# Mutations in a helical minibinder against a DUF2203 protein

The starting design was a 90-residue minibinder that laid two helices along a largely helical surface of its target, a DUF2203 domain-containing protein from unclassified Candidatus Omnitrophota. All structures and binding effects described here were computed, and none was measured in a laboratory.

Target sequence: MPSEQPYKVFTVEEANALLPRVRPLVEQLRALQGSIVTTNEQLDEKVHKLSGGNGYPLQDLRHHIEKLTRHQLQLIEAFHSALQQLEELGCVLKDLSLGLIDFYTVRDGEPAFLCWKLDEETVRFWHPLDAGYAARRPL

Starting binder sequence: KKKKKKKDDDDDDDDDDDDDEVVREIILFIKALKVLSMLVIRAMILAAAIGAGDPRKRRRYRRMPRRAARQLKRQLRRLLRLLRRLERRR

Computed backbone of the complex, before any changes:
Amino acid sequence: MPSEQPYKVFTVEEANALLPRVRPLVEQLRALQGSIVTTNEQLDEKVHKLSGGNGYPLQDLRHHIEKLTRHQLQLIEAFHSALQQLEELGCVLKDLSLGLIDFYTVRDGEPAFLCWKLDEETVRFWHPLDAGYAARRPL
Amino acid sequence: KKKKKKKDDDDDDDDDDDDDEVVREIILFIKALKVLSMLVIRAMILAAAIGAGDPRKRRRYRRMPRRAARQLKRQLRRLLRLLRRLERRR
């Protein structure tokens, strides 16, 4: 590791103390990803109606596409903001499907990650810096 | 003797052809933006994960998601402008 540390170094206690703030952000990120996908599906539906051409008032389709596009803008901004808030806490999102979060730590003089995922009540695992979730070990 | 006038009147009615082209542009743009939005979200997550183990990479990788988000938002705003072209052509 370089002499400059870019992250806060967490103890297990400090990481656990952050979970009430981390958990809602991870849940928010998962919900936002789902909403972005749903908005894309809704835009697809409008594209099919535009491509078919007949029977649909063009101005109504334009209006709906405009609303969906503005909504997608809001969703992307909210996703970026939530991810930035997570980073400002010093957490690293590793996998959104698991809600997997690493906290930088030092264990026996070596850099490591404390490892937690959304369905776990507390931080109870760690892994070496160059390993991941599959190789994590109990504290 | 009723002669069907040629489409020399196309000069007057080019507005309808322009609307079809704007609609086609909107369709293609939406399809591209769907792909871009998912790629940008994945890039944001990946950049955070890559930067976690290397301080020099972290600084560089933190900027990439911000740039990608701005680019995506810019493209979404371009779509809004294309949609306004349909309104004005009325």

The binder's first helix ran from target L50 and V47, past N40 and D44, to a hydrophobic patch around I36 and F79. The connecting loop lay beside target Y7, and the second helix returned along target H80, L73, T69 and R62. Each mutant was built on, and compared with, the best design so far, termed the template.

## A52R/L79P/L80V

Binder A52 touched target Y7, V92 and F113, while binder L79 and L80 shared target T69, with L80 also reaching E66 and R70. The binder was altered by A52R/L79P/L80V, and its predicted grip on the target was thereby loosened.

The pose shifted, and R52 hydrogen-bonded to the backbone of target G90, but P79 had no stable partner and V80 retained only target E66. Proline may have disturbed the second helix, although its effect was not isolated.

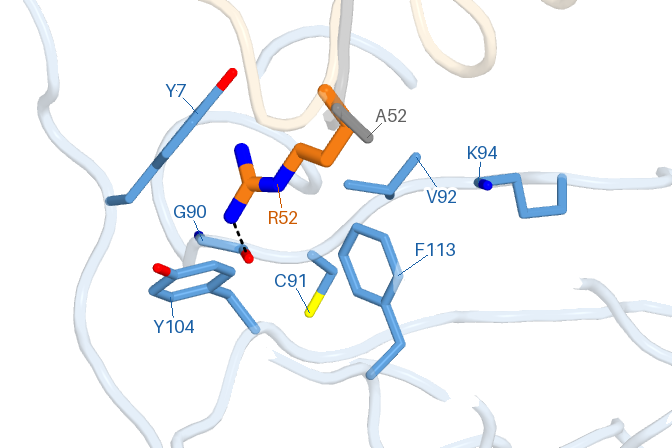
A52R near target Y7, G90, V92 and F113, with the old side chain in gray, the new one in orange and target residues in blue. Here and below, any dashes link polar atoms that lie close in one sampled model; the description keeps to bonds found in a majority of the models.

## S37A/I41V/A52K

Binder S37 hydrogen-bonded to target N40, I41 rested against target I36, I76 and F79, and A52 adjoined target Y7. What was modeled in this case was S37A/I41V/A52K, and it appeared to leave binding essentially unaffected.

In a shifted pose, A37 met target Q72, V41 lost target I76, and K52 lay against target Y7. New contacts, including a backbone hydrogen bond between binder A49 and target L93, may have offset the losses. The mutations were not retained.

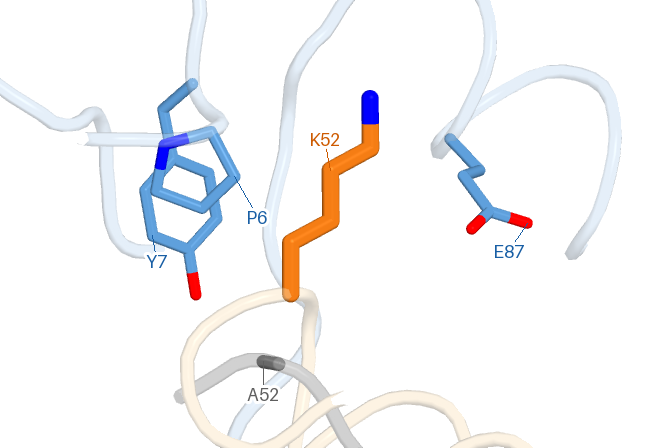
A52K near target P6, Y7 and E87, with the old binder superimposed on the new pose.

## A52K

Binder A52 hydrogen-bonded through its backbone to target Y7 and sat against V92 and F113. There was reason to expect that A52K alone made binding neither stronger nor weaker.

Lysine gave up target V92 but kept F113 and the hydrogen bond. Because a backbone bond requires no particular side chain, the loop could plausibly accommodate a longer one without benefiting. The template kept alanine.

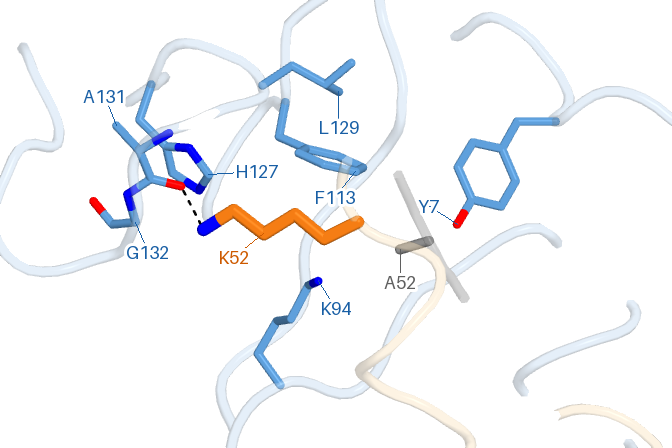
A52K with target residues including Y7, K94 and F113.

## R58E

Binder R58, early in the second helix, only grazed target P6 and Y7. For R58E, predicted binding was lower.

Glutamate made no lasting contact, and binder M44 and A69 lost target L83 and H80, respectively. The charge reversal may have unsettled the neighboring packing, but the sparse contacts at this position did not explain the result.

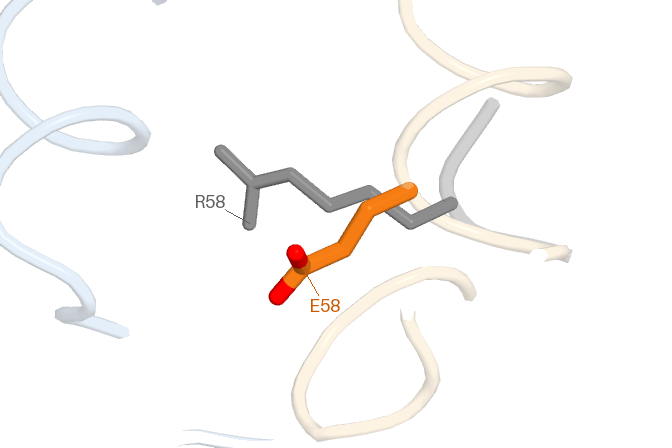
R58E, with the old binder superimposed on the new pose and no target residue near enough to draw.

## I27W/A49F/A52M

Binder I27 fitted against target V47, L50 and S51, A49 against target K94, and A52 against target V92 and F113. Once I27W/A49F/A52M was introduced, the modeled interaction weakened greatly.

W27 retained only target V47, whereas F49 still met target K94 and M52 touched target Y7 and F113. Tryptophan may have been too bulky for the surface that isoleucine covered, although the other mutations could also have contributed.

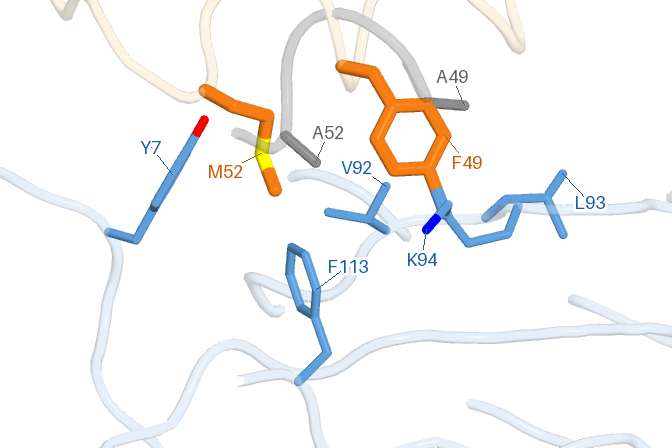
A52M and A49F beside target Y7, V92, L93, K94 and F113.

## G51L

Binder G51, at the end of the first helix, made only glancing contact with target Y7. The binder was altered by G51L, which loosened its predicted grip.

L51 formed a backbone hydrogen bond to target Y7, but the second helix lost contacts with target Q72, L73 and H80. Glycine permits backbone angles that leucine disfavors, so it may have suited the turn between the helices.

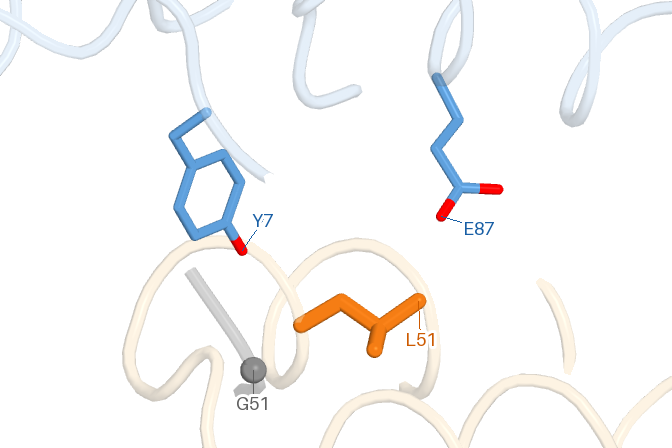
G51L with target Y7 and E87.

## P55Q

Binder P55 began the second helix and leaned on target P6. When P55Q was modeled, it appeared to leave binding unaffected.

Glutamine merely brushed target E4, Q5 and P6, suggesting that the contact between the two prolines contributed little. The template was unchanged.

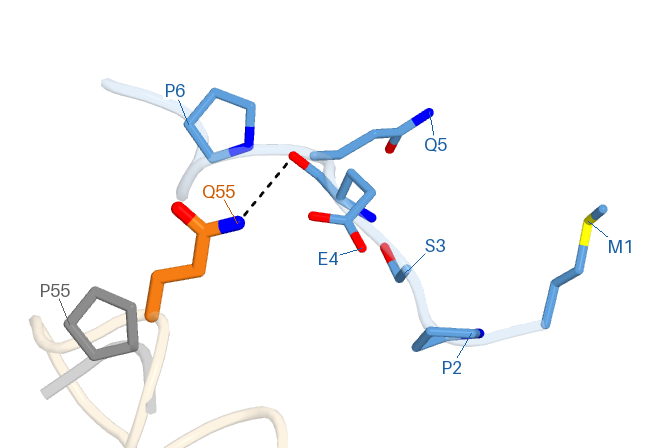
P55Q beside the target's N-terminal residues M1 to P6.

## R58H

Binder R58 lay at the fringe of target P6 and Y7. There was reason to expect that R58H left binding about as strong as before.

Histidine both packed against target Y7 and hydrogen-bonded to it. A peripheral hydrogen bond competes with water, which may explain why the added contact brought no clear gain. The mutation was not adopted.

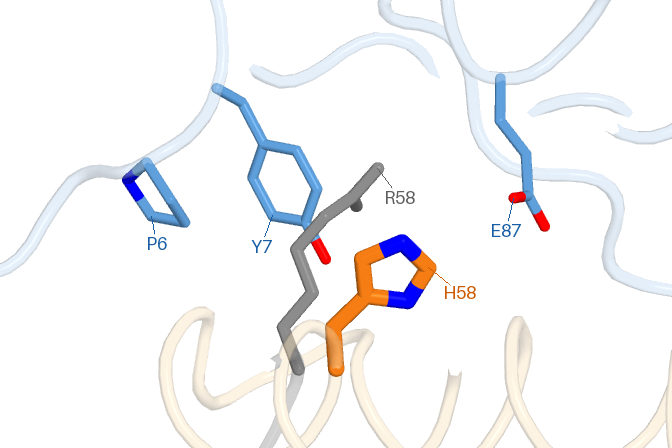
R58H with target P6, Y7 and E87.

## R58S/L72E/K73N

Binder R58 skimmed target P6 and Y7, L72 covered target I76, and K73 touched target L73 while forming a salt bridge with E77. For R58S/L72E/K73N, computed binding was lower.

S58 had no persistent partner, E72 remained against target I76, and N73 replaced the salt bridge with a hydrogen bond. Placing a carboxylate against a hydrophobic side chain and removing a charge pair were both plausible costs, but could not be separated.

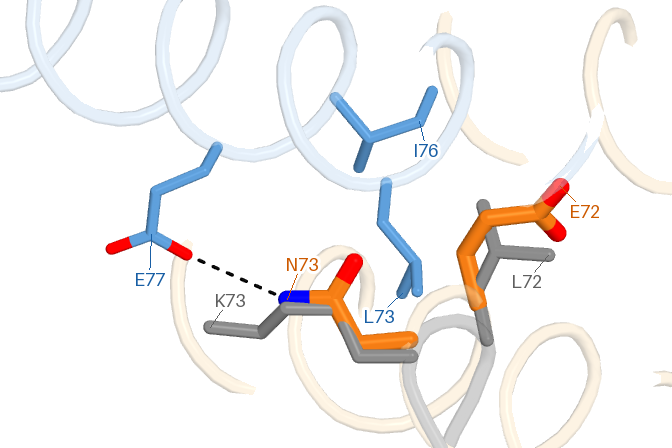
K73N and L72E opposite target L73, I76 and E77.

## L86I

Binder L86, late in the second helix, contacted target L58 and R62 and made a backbone hydrogen bond to Q59. Once L86I was introduced, the predicted interaction persisted at much the same strength.

Isoleucine lost the hydrogen bond but preserved the packing, so either aliphatic side chain seemed adequate. Leucine stayed in the template.

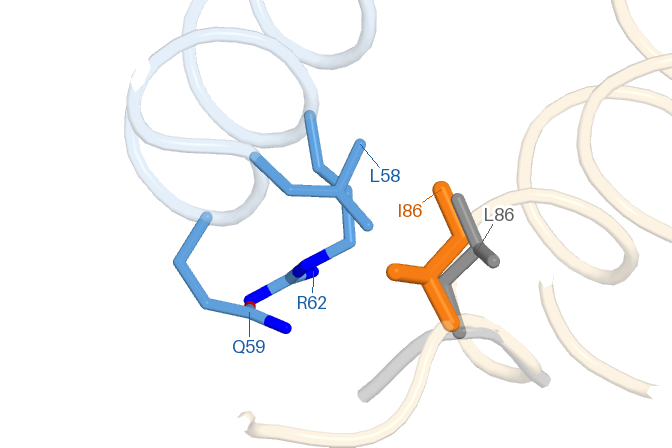
L86I beside target L58, Q59 and R62.

## R90E

Binder R90, the C-terminal residue, had no sustained contact with the target. The binder was altered by R90E, and its predicted grip stayed as it was.

Glutamate was equally unengaged, which probably made the charge here unimportant. The mutation was not carried forward.

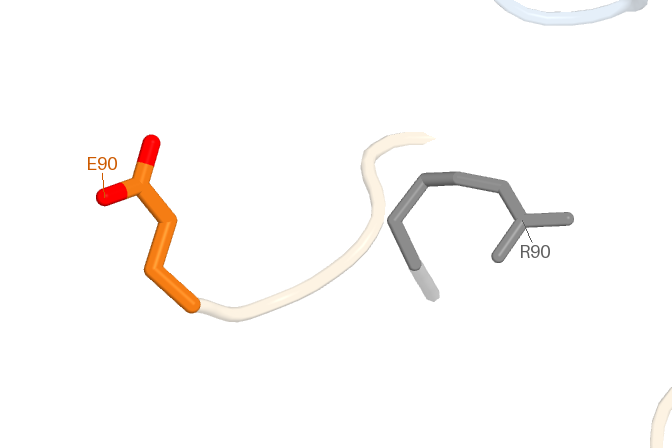
R90E, with the old binder overlaid on the new pose and no target residue within drawing range.

## I27L

Binder I27 occupied the surface formed by target V47, L50 and S51. What was modeled here was I27L, and it appeared to impair binding.

Leucine reached the same residues, yet the second helix lost contacts with target Q72, L73 and H80. The local contacts offered no explanation, although the different branching may have subtly changed how the binder was seated.

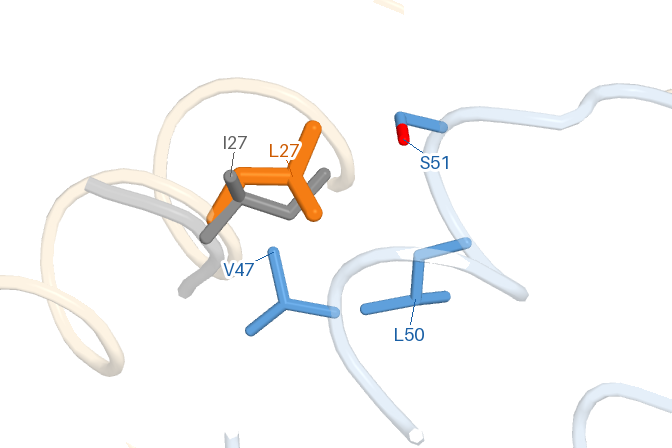
I27L against target V47, L50 and S51.

## R62M

Binder R62 formed a salt bridge with target E87. There was reason to expect that R62M made binding neither stronger nor weaker.

Methionine only grazed target L83 and E87. The salt bridge therefore seemed dispensable, as solvent-exposed charge pairs often are. The starting design remained the template.

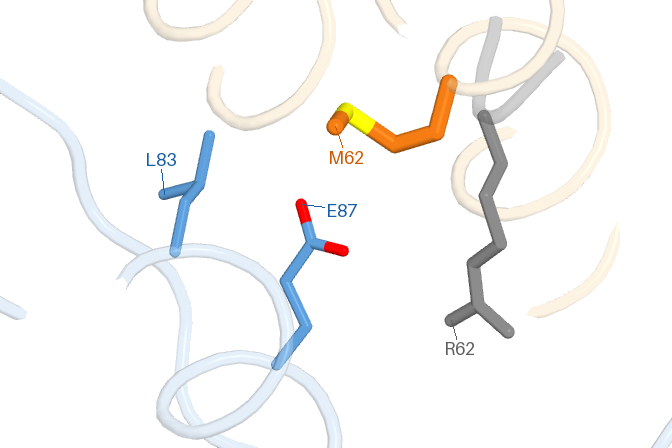
R62M near target L83 and E87.

## I30T

Binder I30, in the first helix, contacted target V47 and I65. For I30T, predicted binding was higher, and this mutant became the template.

Threonine lay against target L43 and V47 in a shifted pose. Binder I26 gained target V47 and L50, and binder V23 gained target S51, whereas binder I27 lost L50 and S51 and binder K34 lost its salt bridge to target D44. No hydrogen bond from threonine to the target appeared, so the benefit may have come from a smaller side chain letting the helix resettle.

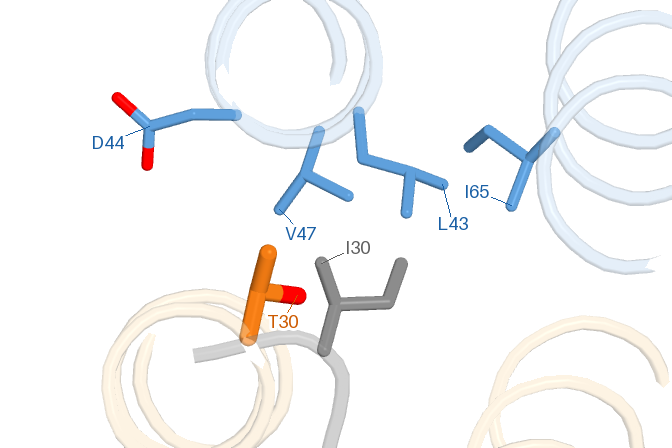
I30T among target L43, D44, V47 and I65.

## I41V/I45L/L72F

In the new template, binder I41 touched target I36 and F79, I45 touched target F79, L83 and L93, and L72 scarcely reached target I76. Once I41V/I45L/L72F was introduced, the modeled interaction strengthened, and all three mutations joined I30T in the template.

V41 kept the same partners, L45 met target F79 and L96, and F72 spread across target Q72, L73 and I76. Binder I27 regained target L50 and S51, and binder K34 recovered its salt bridge, although some contacts of binder V23, I26 and I27 were lost. The aromatic ring plausibly filled an underpacked space, but no mutant isolated its contribution.

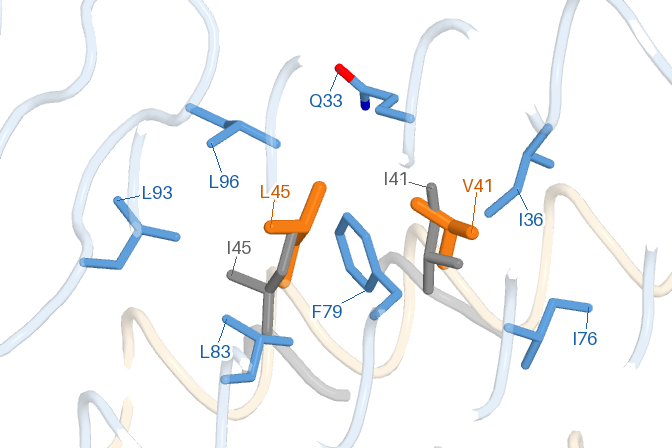
I45L and I41V with target residues including I36, F79, L83, L93 and L96.

## K34R/M38Y/V40M

Binder K34 lay along target N40 and paired with D44, M38 touched target V37, and V40 just reached target I76. The binder was altered by K34R/M38Y/V40M, and its predicted grip was thereby greatly loosened.

R34 kept the salt bridge, Y38 left target V37 to hydrogen-bond with N40, and M40 settled against target I76. Binder I27 lost target L50. These contacts did not readily explain so large a decline, though three larger side chains may together have crowded the interface.

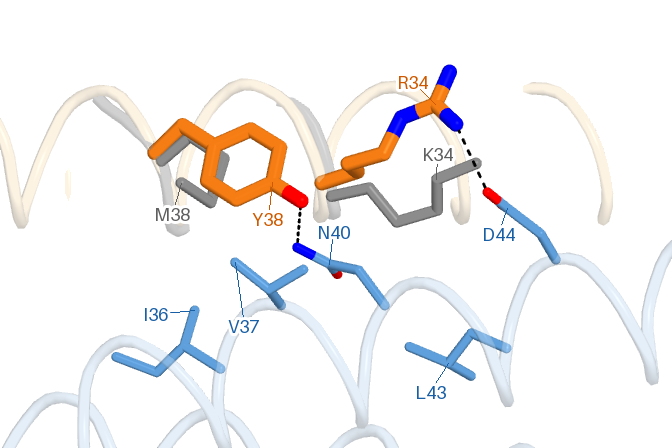
K34R and M38Y facing target I36, V37, N40, L43 and D44.

## The resulting design and the target's preferences

The best design carried I30T/I41V/I45L/L72F. It was predicted to bind far better than the starting design, and its interface was modeled with confidence.

Final binder sequence: KKKKKKKDDDDDDDDDDDDDEVVREIILFTKALKVLSMLVVRAMLLAAAIGAGDPRKRRRYRRMPRRAARQFKRQLRRLLRLLRRLERRR

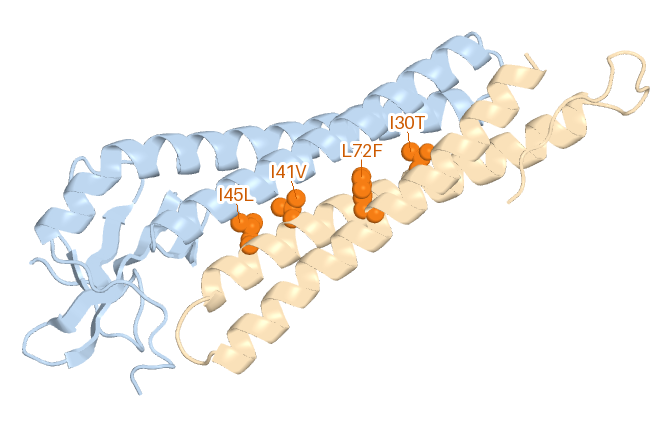
The final complex, with the target in pale blue, the binder in pale orange and side chains that differ from the start as orange spheres.

The predictions favored a long, mainly hydrophobic face spanning both binder helices. On the first, they preferred isoleucine at 27 against target V47, L50 and S51, and the smaller threonine at 30 against target L43 and V47. Binder V41, M44 and L45 supplied nonpolar packing around target F79. Between these patches, the favored design kept binder K34 paired with target D44, S37 hydrogen-bonded to target N40 and Q72, and M38 against target V37.

On the second helix, the predictions favored an aromatic F72, introduced together with V41 and L45, followed by leucines at 76, 79, 80, 83 and 86 along the target surface from L73 to L58. The single mutations at binder positions 52, 55, 62, 86 and 90 made little predicted difference.

The predictions argued against leucine at binder positions 27 or 51 and glutamate at 58. Less certainly, because the mutations came in groups, they also disfavored tryptophan at 27, proline at 79, a negative charge at 72, and simultaneous enlargement of 34, 38 and 40.